Nanobody substitutions along a helix and a strand of HypA

A histidine sits at the end of a helix in HypA, a hydrogenase maturation factor from Eubacteriales, offering a ring that can both form hydrogen bonds and rest against nonpolar side chains. That helix and the strand beside it make up the site for a 123-residue nanobody.

Target sequence: MHELAITQSILDIAEKVAREHGATRVKTVHIKLGEYSGVVPQCVQDYFDVISQGTIAQGAVLDIQRLPVVIHCEDCNQDSQIDRRHVRCPQCGSTHLKLIQGREFYIESLEVD

Starting nanobody: QWQLVESGGGLVQAGGSLRLSCTASGFTLSSADVGWYRQTAGNEREWVAFIYGDGRTEYADSVKGRFTISRDNAKNTVYLQMNSLKPEDTAVYYCAAYYLDRSPRRSIIHVYWGQGTPVTVSS

A model of the two together, with the target as the first chain:
Amino acid sequence: MHELAITQSILDIAEKVAREHGATRVKTVHIKLGEYSGVVPQCVQDYFDVISQGTIAQGAVLDIQRLPVVIHCEDCNQDSQIDRRHVRCPQCGSTHLKLIQGREFYIESLEVD
Amino acid sequence: QWQLVESGGGLVQAGGSLRLSCTASGFTLSSADVGWYRQTAGNEREWVAFIYGDGRTEYADSVKGRFTISRDNAKNTVYLQMNSLKPEDTAVYYCAAYYLDRSPRRSIIHVYWGQGTPVTVSS
């Protein structure tokens, strides 16, 4: 499943980075998630709780901050925040768009012991 | 004030090579842990390679033997040498630097991302 692969990536990064910095426990993982990513935040936390068992990240809270969808209109050259369900330029109605924000899924920081 | 800037991306044919650079300004990459990641549209950001502060390196299985990560402290830059490129290597490549903020009350590992450099490998 898409969310499981993403969640495994988060765990792998968090554990690798925490261990290299001498941390013994990961308490919180601060994550940026774009609203156009297709990722369901609840699924990510649920998967993480399972796959992190037995690791130094077991029991860590995923603090997921959602980022809005932002497009660049190639017809009128304006950047606009849009609803992911109404994918068109709100200024001119064009569907000739470049996605500039909304597909992010990355770790911003880790709180550790 | 703190910036990581990736460069060296572009269009290359399969079997070709590119060298990506990750240069820091406003802070030093000396002894920093630095990773390279890549992302295709609609997918998760995938780990590619890592260079530790002590100089050790690690690579994802999909790039072992083809990619090499290295550090040049005089230029405050980490490189990703990509050889034998394949169409599946097509992605936006990001570098990330890690900074440990250790205090008596809490420790936070900050992850600083660059803006990304696109790489296209044509068949």

Every structure here is computed, and every verdict on binding is a prediction drawn from a modeled interface rather than a measurement. Numbering runs sequentially along each chain, with no antibody scheme.

At the start, the binder's CDR3 loop pairs its backbone with the target strand at E108, L110 and V112. Side chains from all three CDR loops meet the target helix around K16, V17, E20 and the histidine, H21. Each candidate is made from the best design so far, called the reference, and compared with it.

Suppose someone swaps in R105S. Would that be an upgrade for predicted binding? No, more of a wash. Neither arginine nor serine at this CDR3 position keeps steady contact with the target, so the charge seems dispensable. Elsewhere, binder E44 leaves target I6 at no evident cost. The reference stays.

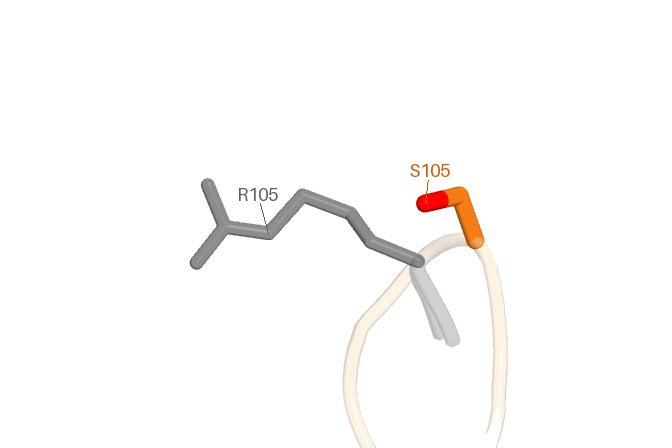
R105S, with the old side chain gray and the new one orange; target residues, blue in close-ups, are too distant to appear here. Each close-up shows one of several predicted models, with close polar atoms joined by dashes; the text goes by what most predictions agree on, which may be fewer bonds.

What happens to binding if we go with I109L? It is predicted to weaken. Binder I109, in CDR3, nestles among target V17, A18, H21, L110 and V112, where helix meets strand, and its backbone hydrogen bonds to that of L110. The leucine variant cannot be placed reliably and is dropped. Leucine is the same size but branches differently, which suggests that shape matters here.

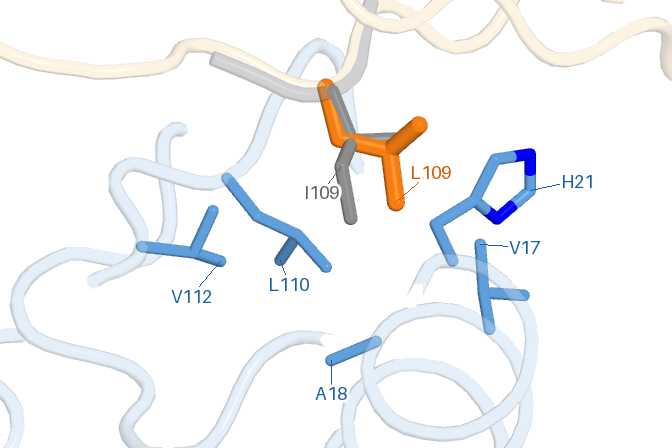
I109L among target V17, A18, H21, L110 and V112.

Is I109M bad news for binding? Yes, the prediction is worse, and isoleucine stays. Its snug contacts between helix and strand give way to an uncertain binding arrangement. Methionine is also nonpolar, but its longer, flexible chain may fill the hollow less neatly.

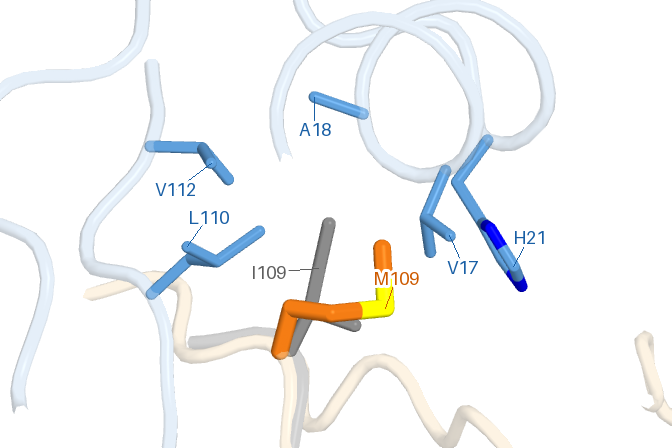
I109M beside target V17, A18, H21, L110 and V112.

Is binding lost with Y98F? No, the model shows a large gain. Both rings at this CDR3 position lie against target V17 and H21, and the variant adds a touch between framework N43 and target I6. These contacts hardly explain so large a change, though shedding the hydroxyl may suit the ring's present surroundings. Y98F becomes the reference.

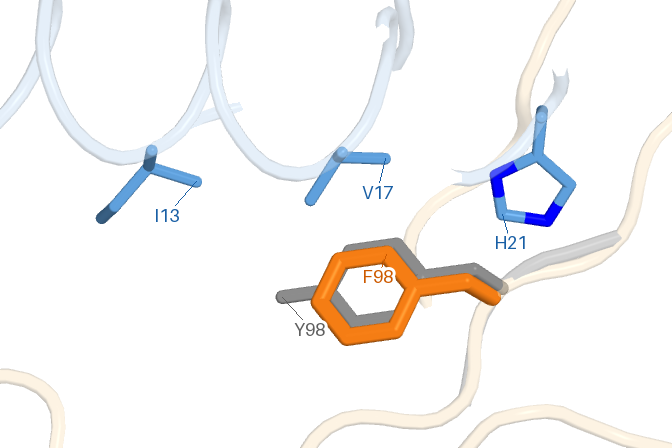
Y98F with target I13, V17 and H21.

Does the F98L/I109N variant hold on to the target more tightly? Seemingly not; its predicted grip loosens sharply. Binder F98 and I109 both cover target V17 and H21, and without them no dependable pose emerges. Losing a ring and putting a polar amide in a nonpolar hollow could each hurt, but their effects cannot be separated. Neither is kept.

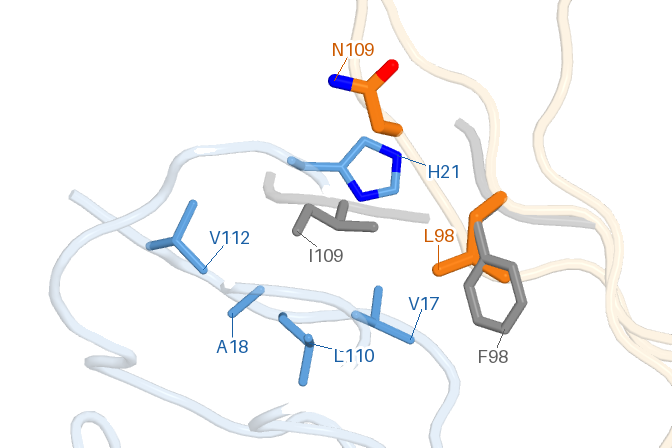
F98L/I109N laid onto the earlier design's pose, with target V17, A18, H21, L110 and V112.

Does the R106S variant outperform the reference at binding? No, they are predicted to perform alike. In CDR3, R106 forms a salt bridge with target E111, whereas serine hydrogen bonds to target K27 and the backbone of V112. One set of polar contacts may compensate for the other. The reference keeps arginine.

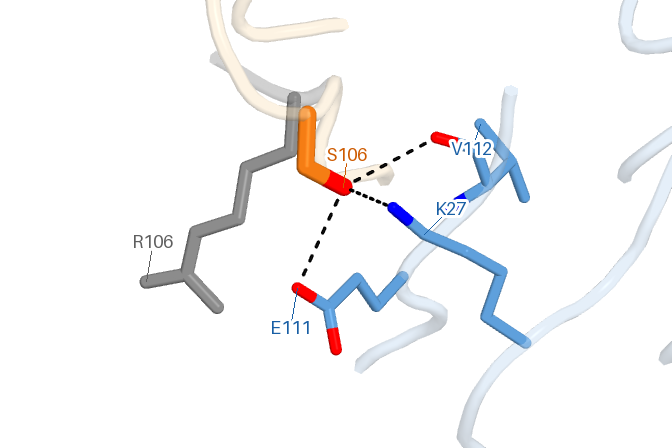
R106S near target K27, E111 and V112.

Suppose we put in R106G. Is that an upgrade? No, computed binding is about level, so arginine remains. Glycine gives up the bridge to target E111 and only grazes K27 and V112. This suggests the bridge is worth little, as is common where water competes for charged groups.

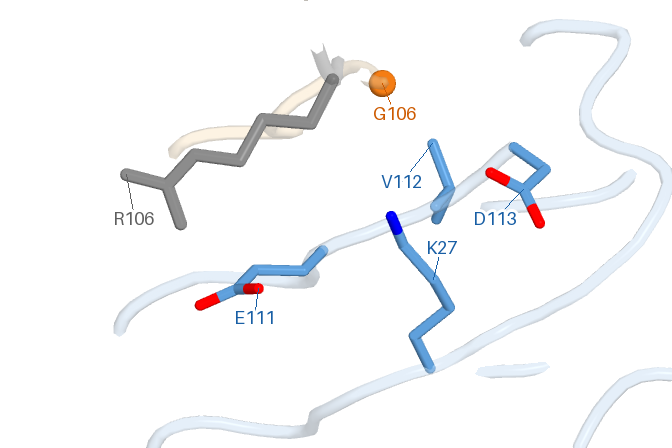
R106G near target K27, E111, V112 and D113.

What happens to binding with I109W? It gets far weaker in the prediction, and the candidate is set aside. Isoleucine fits between target V17, H21, L110 and V112, while the tryptophan variant has no trustworthy placement. The double ring is probably too bulky to fit while the backbones stay paired.

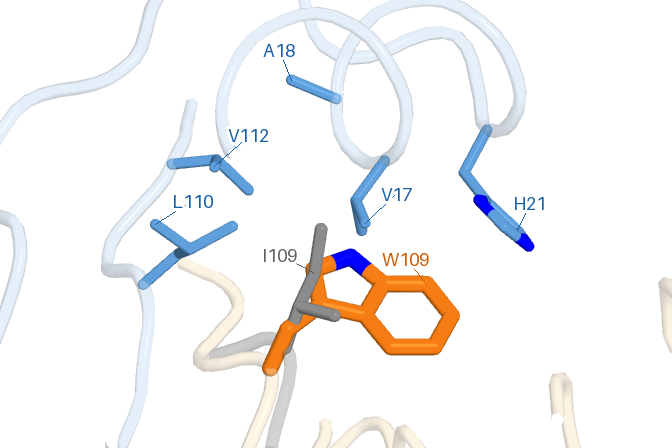
I109W among target V17, A18, H21, L110 and V112.

Is I108L bad news for the binder? No, its predicted effect is neither good nor bad. Binder I108, in CDR3, only brushes target S109, L110 and E111, and leucine settles more fully against S109 and E111. Neighboring side chains in a strand point opposite ways, so this one probably faces away from the hollow, where extra contact buys little. The reference is unchanged.

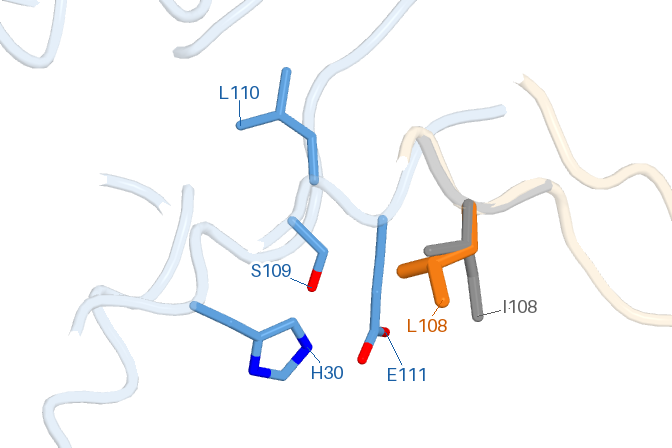
I108L with target H30, S109, L110 and E111.

Is binding lost with V111K? Yes, predicted binding declines steeply. Binder V111, in CDR3, rests against target E108, and their backbones hydrogen bond. With lysine, the model finds no convincing way to dock. Valine's branched shape favors a strand, and a long, charged replacement may upset the pairing. Valine stays.

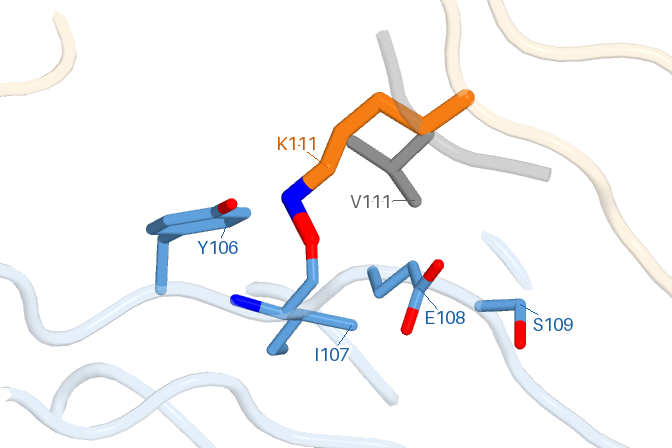
V111K along target Y106, I107, E108 and S109.

Does the E58D variant hold the target more tightly? Seemingly not; its modeled grip stays similar. Either acid at this CDR2 position forms a salt bridge with target K16 while sitting near the like charge of E20. Shortening the side chain appears to preserve that balance, and E58 is retained.

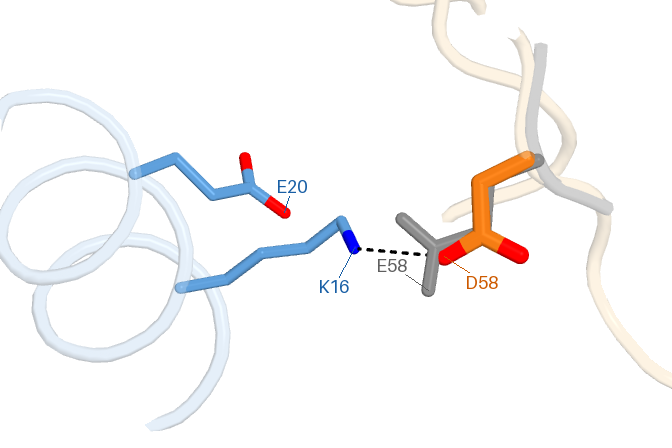
E58D facing target K16 and E20.

Does I109Y outperform the reference? No, it is predicted to underperform by a wide margin and is discarded. Isoleucine's contacts with the target helix and strand again give way to an unreliable pose. Together with the other replacements, this points to a hollow selective for both size and shape.

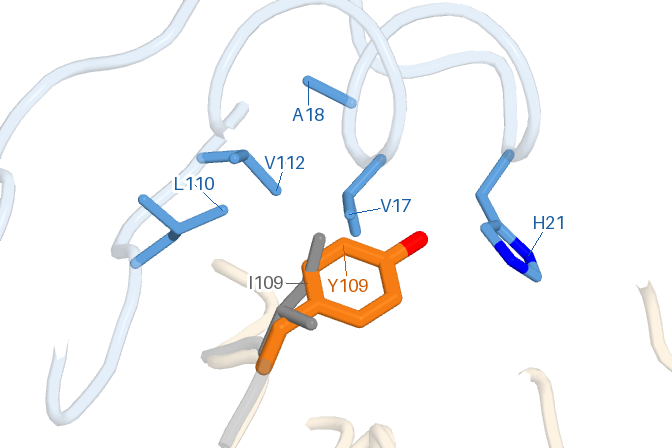
I109Y among target V17, A18, H21, L110 and V112.

Suppose the charge is reversed with E58R. Would that be an upgrade? No, the prediction is a wash, and the reference stands. Glutamate pairs with target K16 and lies near the repelling E20, while arginine pairs with E20 and lies near the repelling K16. The helix seems to offer either charge much the same bargain.

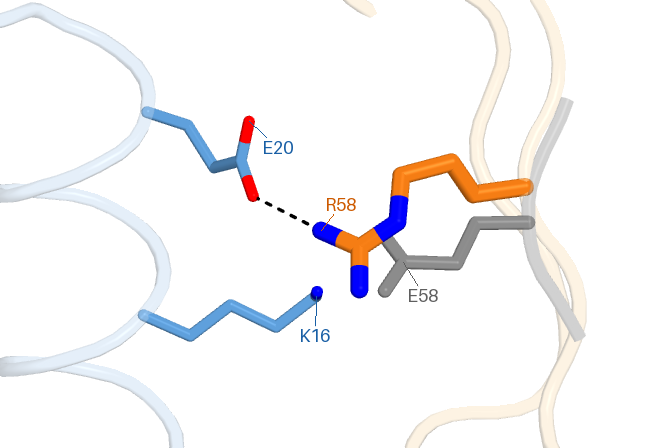
E58R facing target K16 and E20.

What happens if we go with H110Y? Predicted binding gets much weaker, so histidine stays. Both residues at this CDR3 position only skim target E108 and S109, and the contacts do not explain the drop. Its place between binder I109 and V111 makes an indirect effect on strand pairing conceivable.

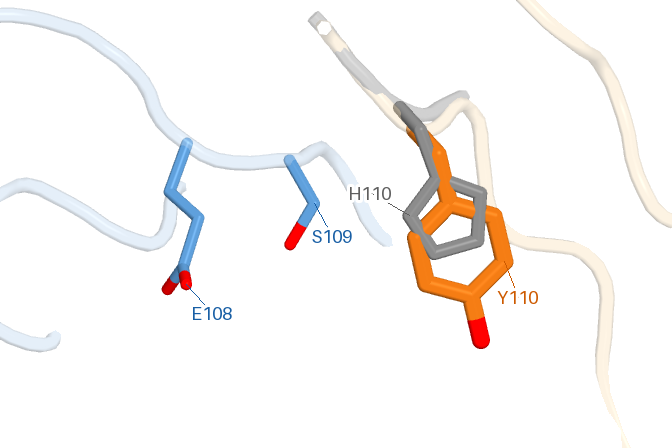
H110Y beside target E108 and S109.

Is D33I bad news for binding? No, it is good news in the model. Binder D33, in CDR1, touches target H21 and hydrogen bonds to it. Isoleucine gives up that bond and lies against both E20 and H21. A nonpolar side chain may be cheaper to bury here than an acid, which must shed water. D33I joins Y98F in the reference.

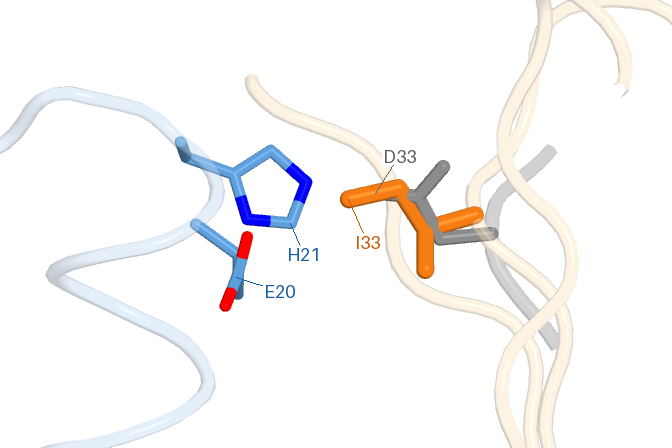
D33I against target E20 and H21.

Is binding lost with A32L/F98Y? No, a gain is predicted, and both substitutions are carried forward. Position 32, in CDR1, has no steady target contact before or after, and either ring at 98 meets target V17. The contact changes lie elsewhere: binder Q39 gains a hydrogen bond to the backbone of target R103, and binder E44 settles against I6 and F105. Binder Y37 and W47 lose contact with target I13 and K16 respectively, and binder E58 no longer sits close to E20.

Neither substitution can take the credit alone. Tyrosine fares much worse than phenylalanine alongside A32 and D33, so its effect may depend on its neighbors, or leucine may outweigh its cost.

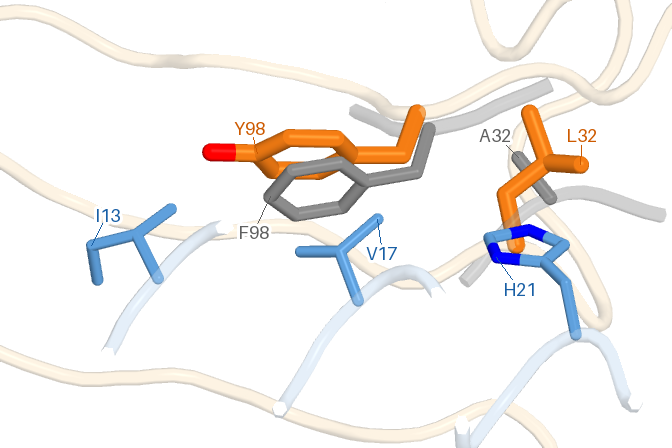
A32L/F98Y with target I13, V17 and H21.

Does the R56K variant hold on more tightly? Seemingly not; its predicted grip is similar, and arginine is kept. Binder R56, in CDR2, forms a salt bridge with target E20, which lysine scarcely reaches. That bridge apparently adds little beyond having a positive charge nearby.

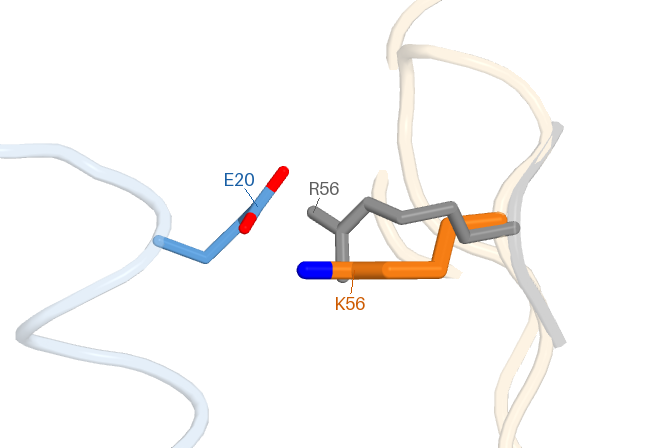
R56K near target E20.

Does I108M outperform the reference at binding? No, the two perform alike in the model. Methionine leans on target L110 and E111, where isoleucine makes only glancing contact. As with leucine, more contact on this side of the strand brings no clear benefit, and isoleucine stays.

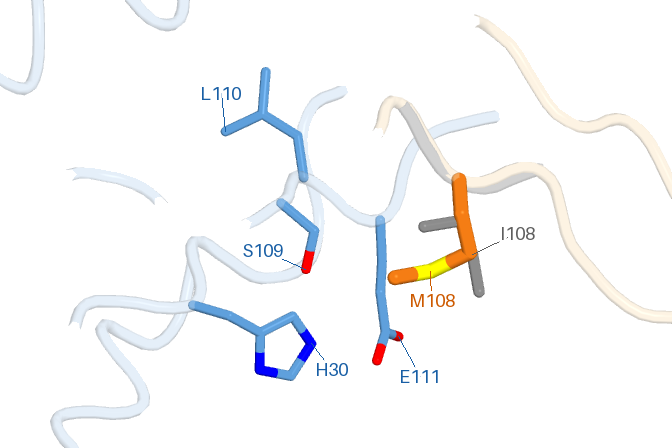
I108M with target H30, S109, L110 and E111.

The best design overall is the A32L/F98Y candidate, which also carries D33I. Because position 98 returns to tyrosine, it differs from the start only by A32L/D33I. It is predicted to bind far better than the start, and its interface is modeled with confidence.

Final nanobody: QWQLVESGGGLVQAGGSLRLSCTASGFTLSSLIVGWYRQTAGNEREWVAFIYGDGRTEYADSVKGRFTISRDNAKNTVYLQMNSLKPEDTAVYYCAAYYLDRSPRRSIIHVYWGQGTPVTVSS

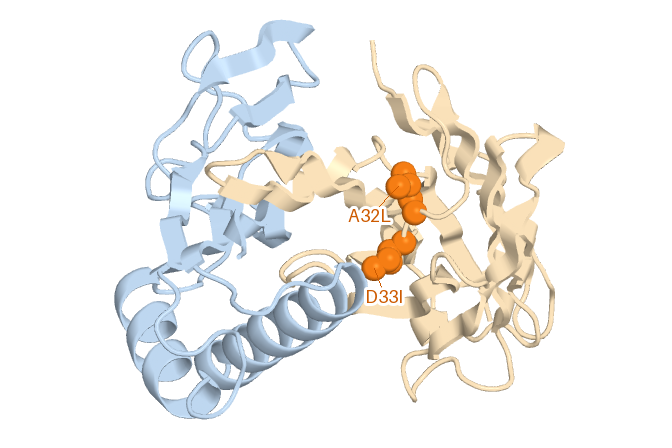
The whole final complex, with the target pale blue, the binder pale orange and the side chains that differ from the start as orange spheres.

Against this target, the predictions favor a CDR3 that runs along the strand, with binder S107, I109 and V111 pairing their backbones with target V112, L110 and E108. Framework W113 extends the seam at target Y106 and I107. Binder position 109 prefers isoleucine: leucine and methionine do worse, and large aromatics far worse. The predictions also argue against lysine at 111, tyrosine at 110 and the F98L/I109N pair.

Over target V17 and H21, they favor a largely nonpolar cover, with isoleucine at binder position 33 and an aromatic ring at 98, next to L100. Phenylalanine is the better ring in the starting background, while the best design has tyrosine together with L32 and I33.

Binder positions 56, 58, 105, 106 and 108 tolerate the substitutions tried, but rearranging their salt bridges or adding contact there brings no predicted gain. What the modeled HypA surface favors most is an intact strand pairing and well-fitted nonpolar side chains around its histidine.